Researcher: The target is a MarR-family DNA-binding transcriptional regulator from Bacillota, possibly just one domain of it: MDIIEFKILNTAIERVLNQELAELDITYMQAYVIGYLNMNRTQEICQKNIEHSLGLTHPTVSSILNRLEEKKLIMTEPLESDRRYKKIVLTDKSSAMTTAIEEKIGKITERIFAGLSMDEIESLSGVIKKLTKNIK

The starting binder is a nanobody: EVQLVESGGGLVQPGGSLRLSCAASGRTSSIVAMGWFRQAPGQEREFVALIRWRSGSTDYSDSAKGRFTISRDNAKNTVYLQMNSLKPEDTGVYFCAALPVFSRGLPYWGQGTQVTVSS

The predicted pose of the binder on its target:
Amino acid sequence: MDIIEFKILNTAIERVLNQELAELDITYMQAYVIGYLNMNRTQEICQKNIEHSLGLTHPTVSSILNRLEEKKLIMTEPLESDRRYKKIVLTDKSSAMTTAIEEKIGKITERIFAGLSMDEIESLSGVIKKLTKNIK
Amino acid sequence: EVQLVESGGGLVQPGGSLRLSCAASGRTSSIVAMGWFRQAPGQEREFVALIRWRSGSTDYSDSAKGRFTISRDNAKNTVYLQMNSLKPEDTGVYFCAALPVFSRGLPYWGQGTQVTVSS
Repeated sequence: MDIIEFKILNTAIERVLNQELAELDITYMQAYVIGYLNMNRTQEICQKNIEHSLGLTHPTVSSILNRLEEKKLIMTEPLESDRRYKKIVLTDKSSAMTTAIEEKIGKITERIFAGLSMDEIESLSGVIKKLTKNIK
Repeated sequence: EVQLVESGGGLVQPGGSLRLSCAASGRTSSIVAMGWFRQAPGQEREFVALIRWRSGSTDYSDSAKGRFTISRDNAKNTVYLQMNSLKPEDTGVYFCAALPVFSRGLPYWGQGTQVTVSS
């Protein structure tokens, strides 16, 4: 198996997800950040939390957050636990989108894994973990 | 977050039937699949059945095929496991699971319902 196959698969997944999300005027990564914030709305979330949880670099997350803020989908507020830092919160605009985002991501997720048994999904997950560990 | 409540467990004779229910609440729009796992004393939790939320396609363990049927009620956010031709080796705690988007593969679990098959 050639390692380029991982890039080919990832590119195809991103293309399909971005096409599905286009009517919401967001990219897949923007949708994932919104989804993460929505699932953790009872916690104070700062940029570092997003970096660690999604395995993304600081510049990458900064770029995503800047674009989300430009679109008025997020805003920042002082962190109540330490006002030197900023928490990131969803706006009313993005909060109204979360169900639609979940439906679109869910639809494509089911399409991607169509025809795989539970055994195949578990085996795939295990293999991905081993590959990830080898290159850390 | 998603909360799962199982019901329908009990004591039944070999050859009998039970119907398990699992009601989901909370952010149910995030669900992509729901299913059932079971755990006998001293054993690891094992897969029983899965239903995909939007397509309705199903998958079963070898031990469940032909005897168990998983189904769902769209309006109630509820999945069912119809268990027929029950055997003593089906005894265990049956757990409902839901897999949401954005979880990185971590499912939500119910508290479990006991199924006992004995004469």

Where does it sit?

Modeller: All the structures and binding changes here are computed predictions, not experimental observations. Numbering runs sequentially along each chain, with no antibody scheme.

The site is mostly helical. The binder's CDR1 residues R27, S29 and S30 gather around target E102. In CDR2, R54 forms salt bridges with target E103 and E110. In CDR3, V101 rests against target E102 and I105, while F102 lies among target Y32, G35, M39, I101, E102 and I105. Binder F47, in the framework, and D59 meet the region around target M118.

Researcher: What happens in the first round, with R52F in CDR2?

Modeller: Predicted affinity increases. The arginine hydrogen-bonds to the backbone of target L116, whereas phenylalanine lies against target E110 and F113. Binder S55 also gains a hydrogen bond to target E110, though binder V32 loses contact with target G106. Covering this surface with a ring seems worth more than the old polar link. R52F is carried forward, and each round is compared with the best design so far.

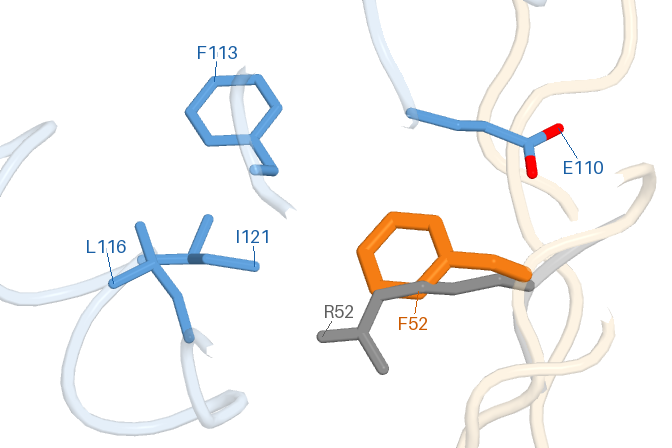
R52F near target E110, F113 and L116, with the old side chain gray, the new one orange and target residues blue. These views use one predicted model apiece and draw its polar contacts as dashes; the text counts only contacts that most of the models share.

Researcher: And S29P, in CDR1?

Modeller: That is expected to be a weaker binder. Serine hydrogen-bonds to target E102, but proline has no donor and only grazes it. Binder R54 also loses some contact with target E103. Those losses probably outweigh a new contact between binder L50 and target M118, and serine stays.

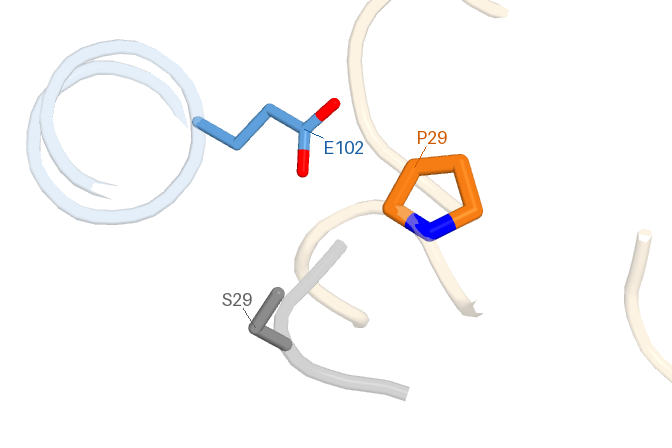
S29P beside target E102, with the old binder overlaid on the new pose.

Researcher: What about S29D at the same position?

Modeller: Predicted affinity decreases sharply. A hydrogen-bond donor gives way to a negative charge close to target E102, so repulsion is the likely cause. Binder V101 loses its contact with that glutamate too. Gains elsewhere, including binder F37 and L50 against target M118, do not compensate.

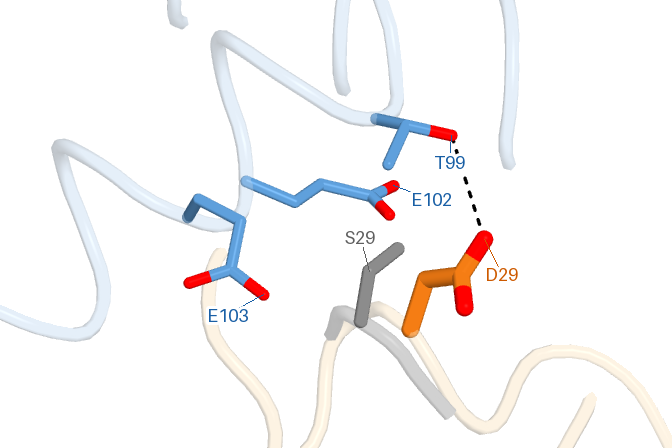
S29D with target T99, E102 and E103.

Researcher: How does W53I in CDR2 fare?

Modeller: It is predicted to be tolerated, with essentially no change. Tryptophan and isoleucine both merely brush target E110, which suggests the large ring adds little to the interface. The substitution is not kept.

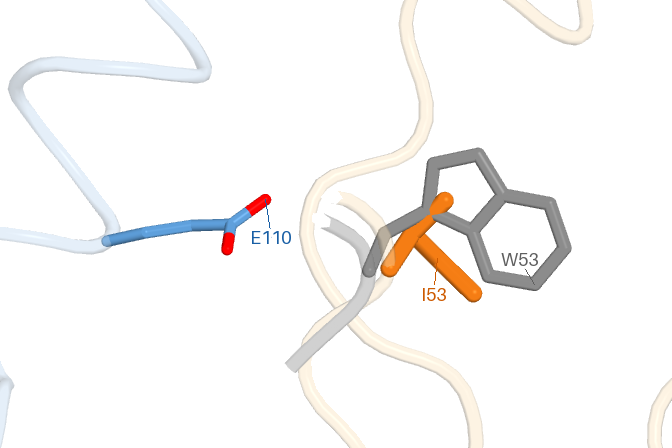
W53I next to target E110.

Researcher: What does R27W do in CDR1?

Modeller: It is predicted to be damaging. Arginine's salt bridge with target E102 disappears, and tryptophan makes only glancing contact with target N38. Binder F102 gains contact with the glutamate, but that apparently cannot replace a polar partner. R27 remains.

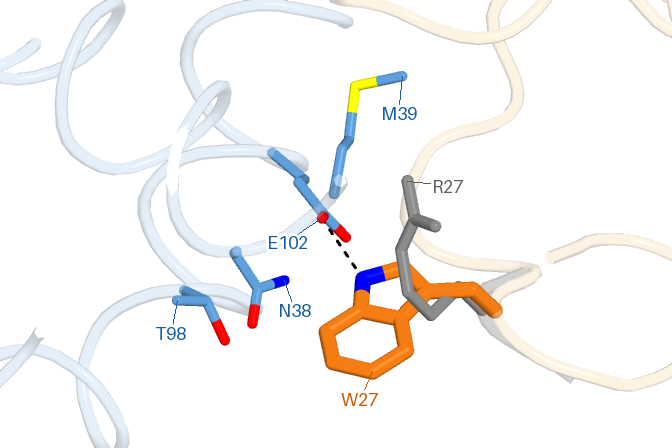
R27W among target N38, M39, T98 and E102.

Researcher: Suppose position 29 takes a positive charge, with S29R?

Modeller: Predicted affinity decreases. Arginine might seem a natural partner for target E102, but it contacts and hydrogen-bonds to target T99 instead, and binder L50 picks up target M118. Every replacement tried here gives up serine's bond to E102, so a short donor seems to fit best. Serine is retained.

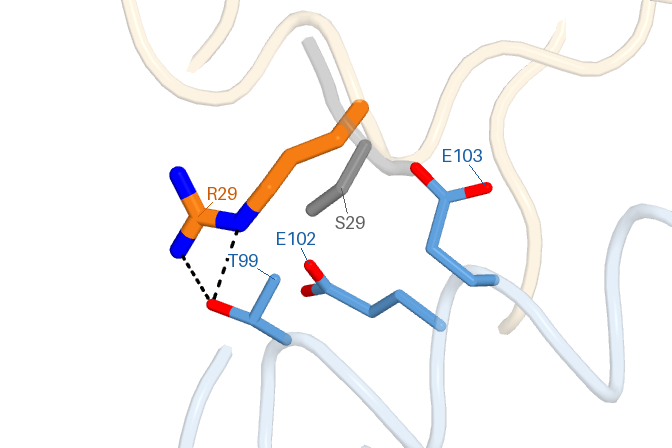
S29R with target T99, E102 and E103.

Researcher: And A33F, also in CDR1?

Modeller: This is expected to be a stronger binder. Alanine has no steady contact with the target, whereas phenylalanine reaches target M118, and binder L50 settles against that residue as well. Methionine's flexible, nonpolar side chain suits aromatic neighbours, so enclosing it more fully is a plausible reason. A33F joins R52F in the best design so far.

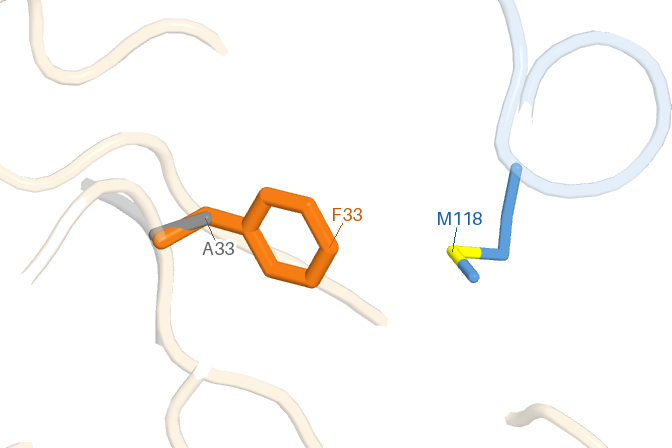
A33F beside target M118.

Researcher: What comes of R54Y in CDR2?

Modeller: It is predicted to be severely damaging. Tyrosine still lies along target E103, G106, K107 and E110, and keeps the backbone hydrogen bond to E110. However, the salt bridges to target E103 and E110 vanish, and binder S29 loses contact with E103. With similar surface covered, the positive charge looks like the essential feature. R54 stays.

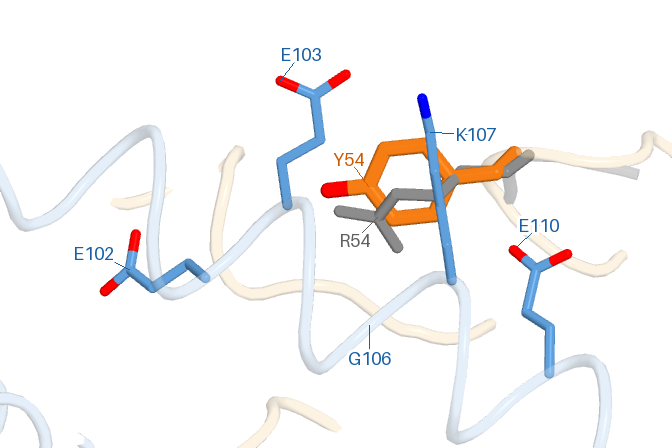
R54Y against target E103, G106, K107 and E110.

Researcher: How about S30N in CDR1?

Modeller: The result is expected to be a weaker binder, so it is set aside. Serine and asparagine both rest against target E102, and the contacts do not explain the difference.

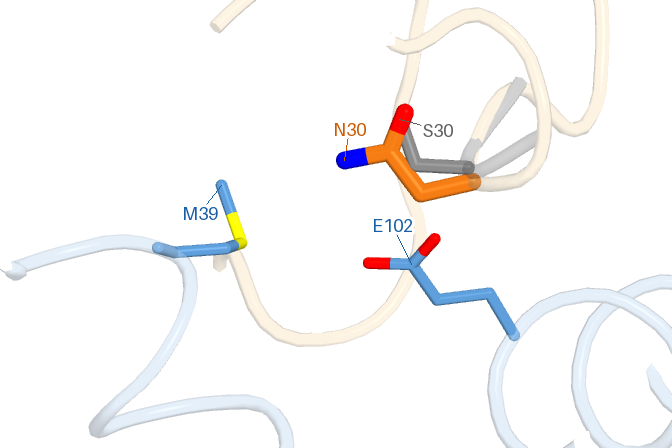
S30N near target M39 and E102.

Researcher: Back at position 27, what about R27N?

Modeller: Predicted affinity is about unchanged. Arginine's salt bridge to target E102 and hydrogen bond to target T98 are replaced by a hydrogen bond from asparagine to E102. Taken with the tryptophan result, this suggests the position needs a polar link to the glutamate, though not necessarily a charged one. The best design so far keeps arginine.

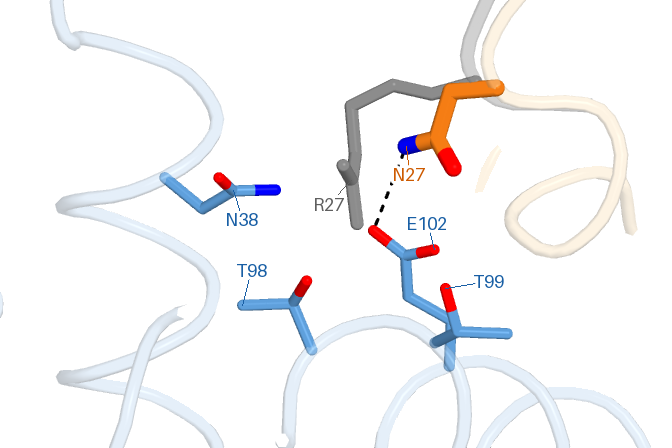
R27N with target N38, T98, T99 and E102.

Researcher: What is the effect of L50Q in CDR2?

Modeller: Predicted affinity decreases. Leucine sits against target M118, while glutamine hydrogen-bonds to the backbone of target L116 and M118 and touches S117. Binder F33 gains target I121 and binder F37 gains M118, but binder F47 loses M118, and binder D59 loses its hold on target S117 and M118. The new bonds seem to come at the expense of a better arrangement, so leucine stays.

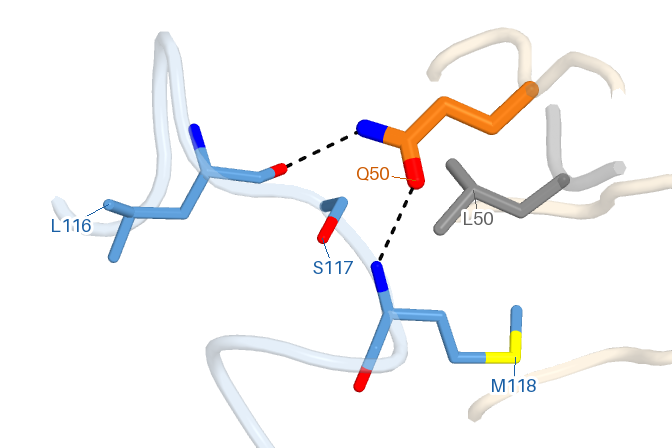
L50Q alongside target L116, S117 and M118.

Researcher: And L50P?

Modeller: It is predicted to be damaging and is dropped. Proline still touches target M118, and the backbone of binder W53 gains a hydrogen bond to target E110, so the contacts offer no clear explanation. Proline may strain the strand leading into CDR2, but that is conjecture.

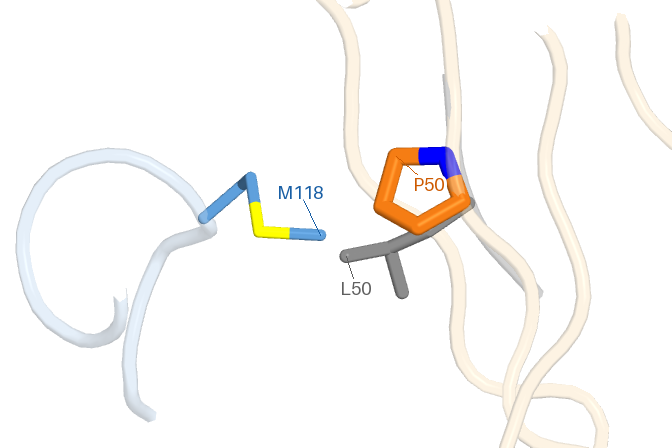
L50P next to target M118.

Researcher: In CDR3, what does V101W do?

Modeller: It is expected to be a much weaker binder. Tryptophan keeps valine's contacts with target E102 and I105 and adds target Y32. Its neighbours lose out, however: binder S29 parts from target E103, binder S30 from target E102, and binder F102 from target I101. The bulky ring probably crowds them out of place. Valine is kept.

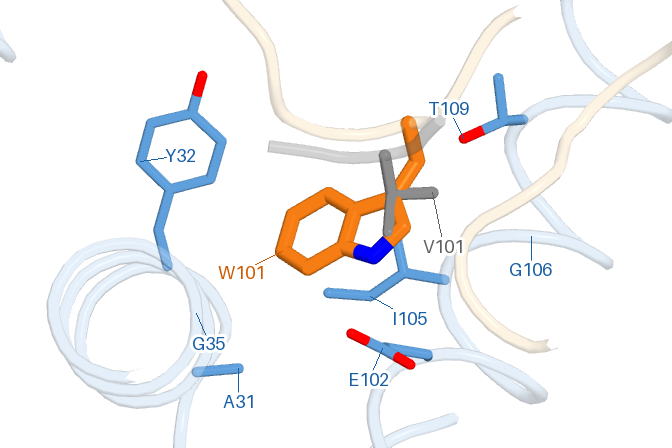
V101W among target Y32, E102, I105 and nearby residues.

Researcher: What if CDR1 takes S30E?

Modeller: That is predicted to be tolerated, with no clear gain, and is not carried forward. Where serine rests against target E102, glutamate brings a like charge close to it. Unlike at position 29, no penalty is apparent. Perhaps the longer side chain can turn toward solvent, but the contacts do not explain why it fares better than asparagine.

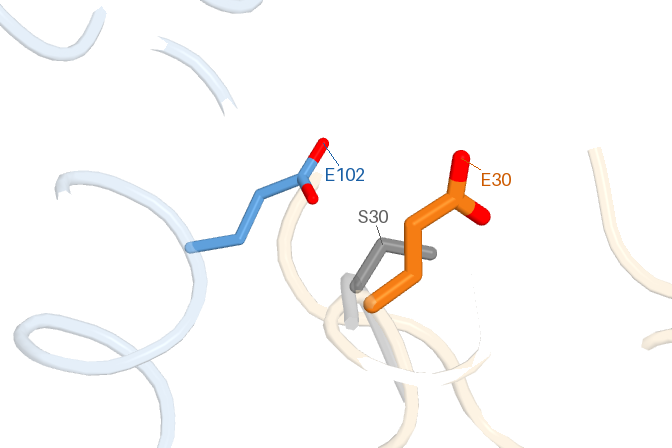
S30E beside target E102.

Researcher: And M34I, in the same loop?

Modeller: It is predicted to be advantageous. Neither side chain makes steady contact with the target, so the interface does not account for it. This position usually points into a nanobody's core, where isoleucine might steady CDR1, though that is only an inference. M34I enters the best design so far.

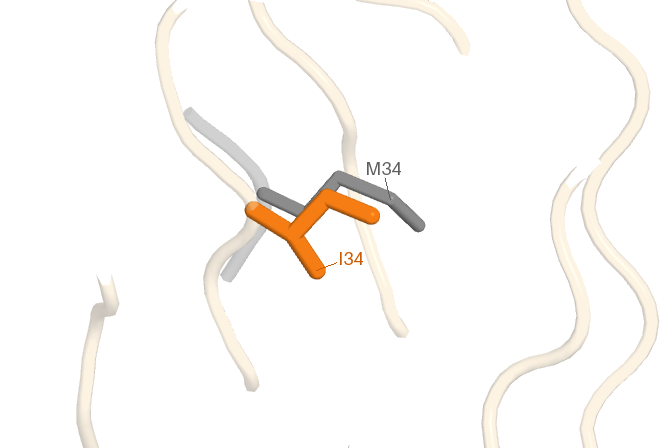
M34I, with no target residue close enough to be drawn.

Researcher: How does V101Q compare?

Modeller: Predicted affinity decreases. Glutamine retains contact with target E102 and I105 and hydrogen-bonds to the E102 backbone, while the backbone of binder W53 gains a bond to target E110. Yet binder S29, S30 and R54 lose contact with target E103, E102 and K107, respectively. As with tryptophan, a longer side chain seems to unsettle the neighbours, and valine remains.

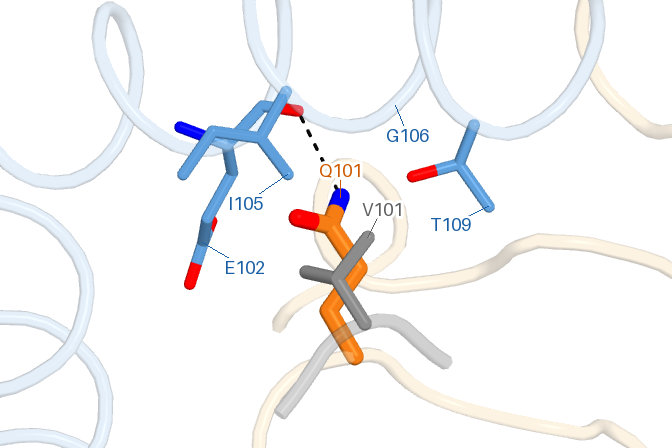
V101Q with target E102, I105, G106 and T109.

Researcher: What about S57N in CDR2?

Modeller: It is expected to bind about as well. Neither serine nor asparagine has a steady target contact, which fits a neutral outcome. It is not adopted.

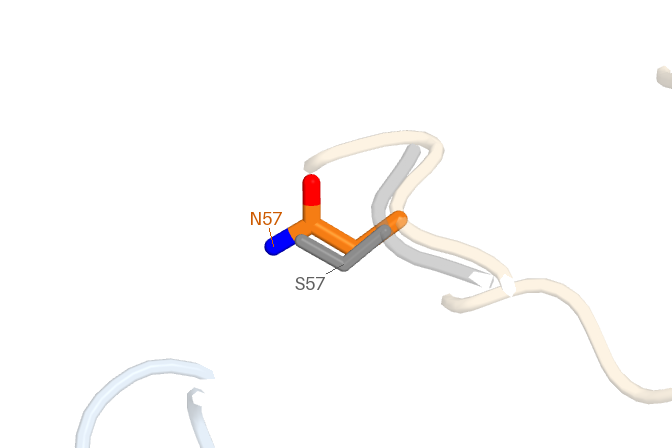
S57N, with no target residue near enough to be shown.

Researcher: And V101P?

Modeller: It is predicted to be strongly damaging, and valine stays. Proline keeps the contact with target I105 but loses target E102, and its ring may also restrict the shape of CDR3. All the variants here suggest that valine fits closely without disturbing its surroundings.

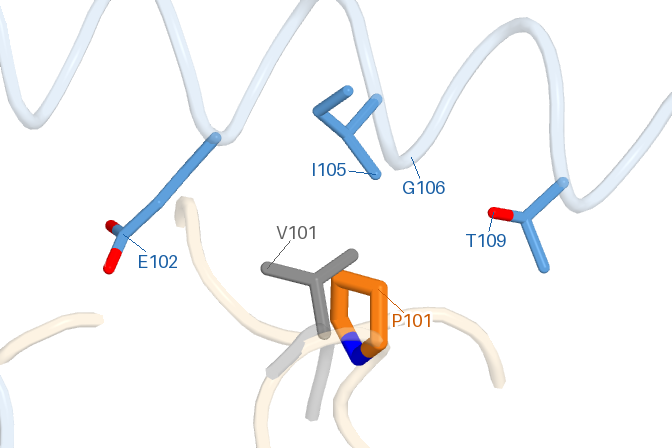
V101P near target E102, I105, G106 and T109.

Researcher: Which design comes out best overall?

Modeller: The one carrying R52F+A33F+M34I. It is expected to be a much stronger binder than the starting nanobody, and its interface is predicted with confidence.

Its sequence is: EVQLVESGGGLVQPGGSLRLSCAASGRTSSIVFIGWFRQAPGQEREFVALIFWRSGSTDYSDSAKGRFTISRDNAKNTVYLQMNSLKPEDTGVYFCAALPVFSRGLPYWGQGTQVTVSS

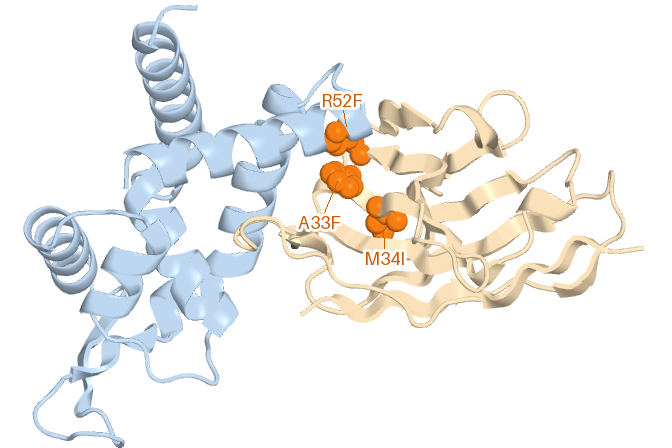
The final complex, with the target pale blue, the binder pale orange and the side chains that differ from the start as orange spheres.

Researcher: So what does this target want from a binder?

Modeller: The predictions favor polar partners for its glutamates and nonpolar cover for the region around F113 and M118. On the acidic side, they favor arginine at binder position 54, bridging target E103 and E110. Target E102 is best served by serine at binder position 29 and a donor such as arginine or asparagine at 27. Compact valine suits binder position 101, against target E102 and I105. Its neighbour, binder F102, makes broad contact, though no substitution tests it.

On the nonpolar side, they favor phenylalanine at binder position 52 against target F113, and binder F33 and L50 joining F47 around target M118. Isoleucine is preferred at binder position 34 despite lacking steady contact, while positions 53 and 57 accept the changes tried.

In the binder, the predictions argue against losing the charge at 54, an acid or arginine at 29, tryptophan at 27, asparagine at 30, longer side chains at 101, glutamine at 50, and proline at 29, 50 or 101. A new contact is a poor trade when it displaces those around it.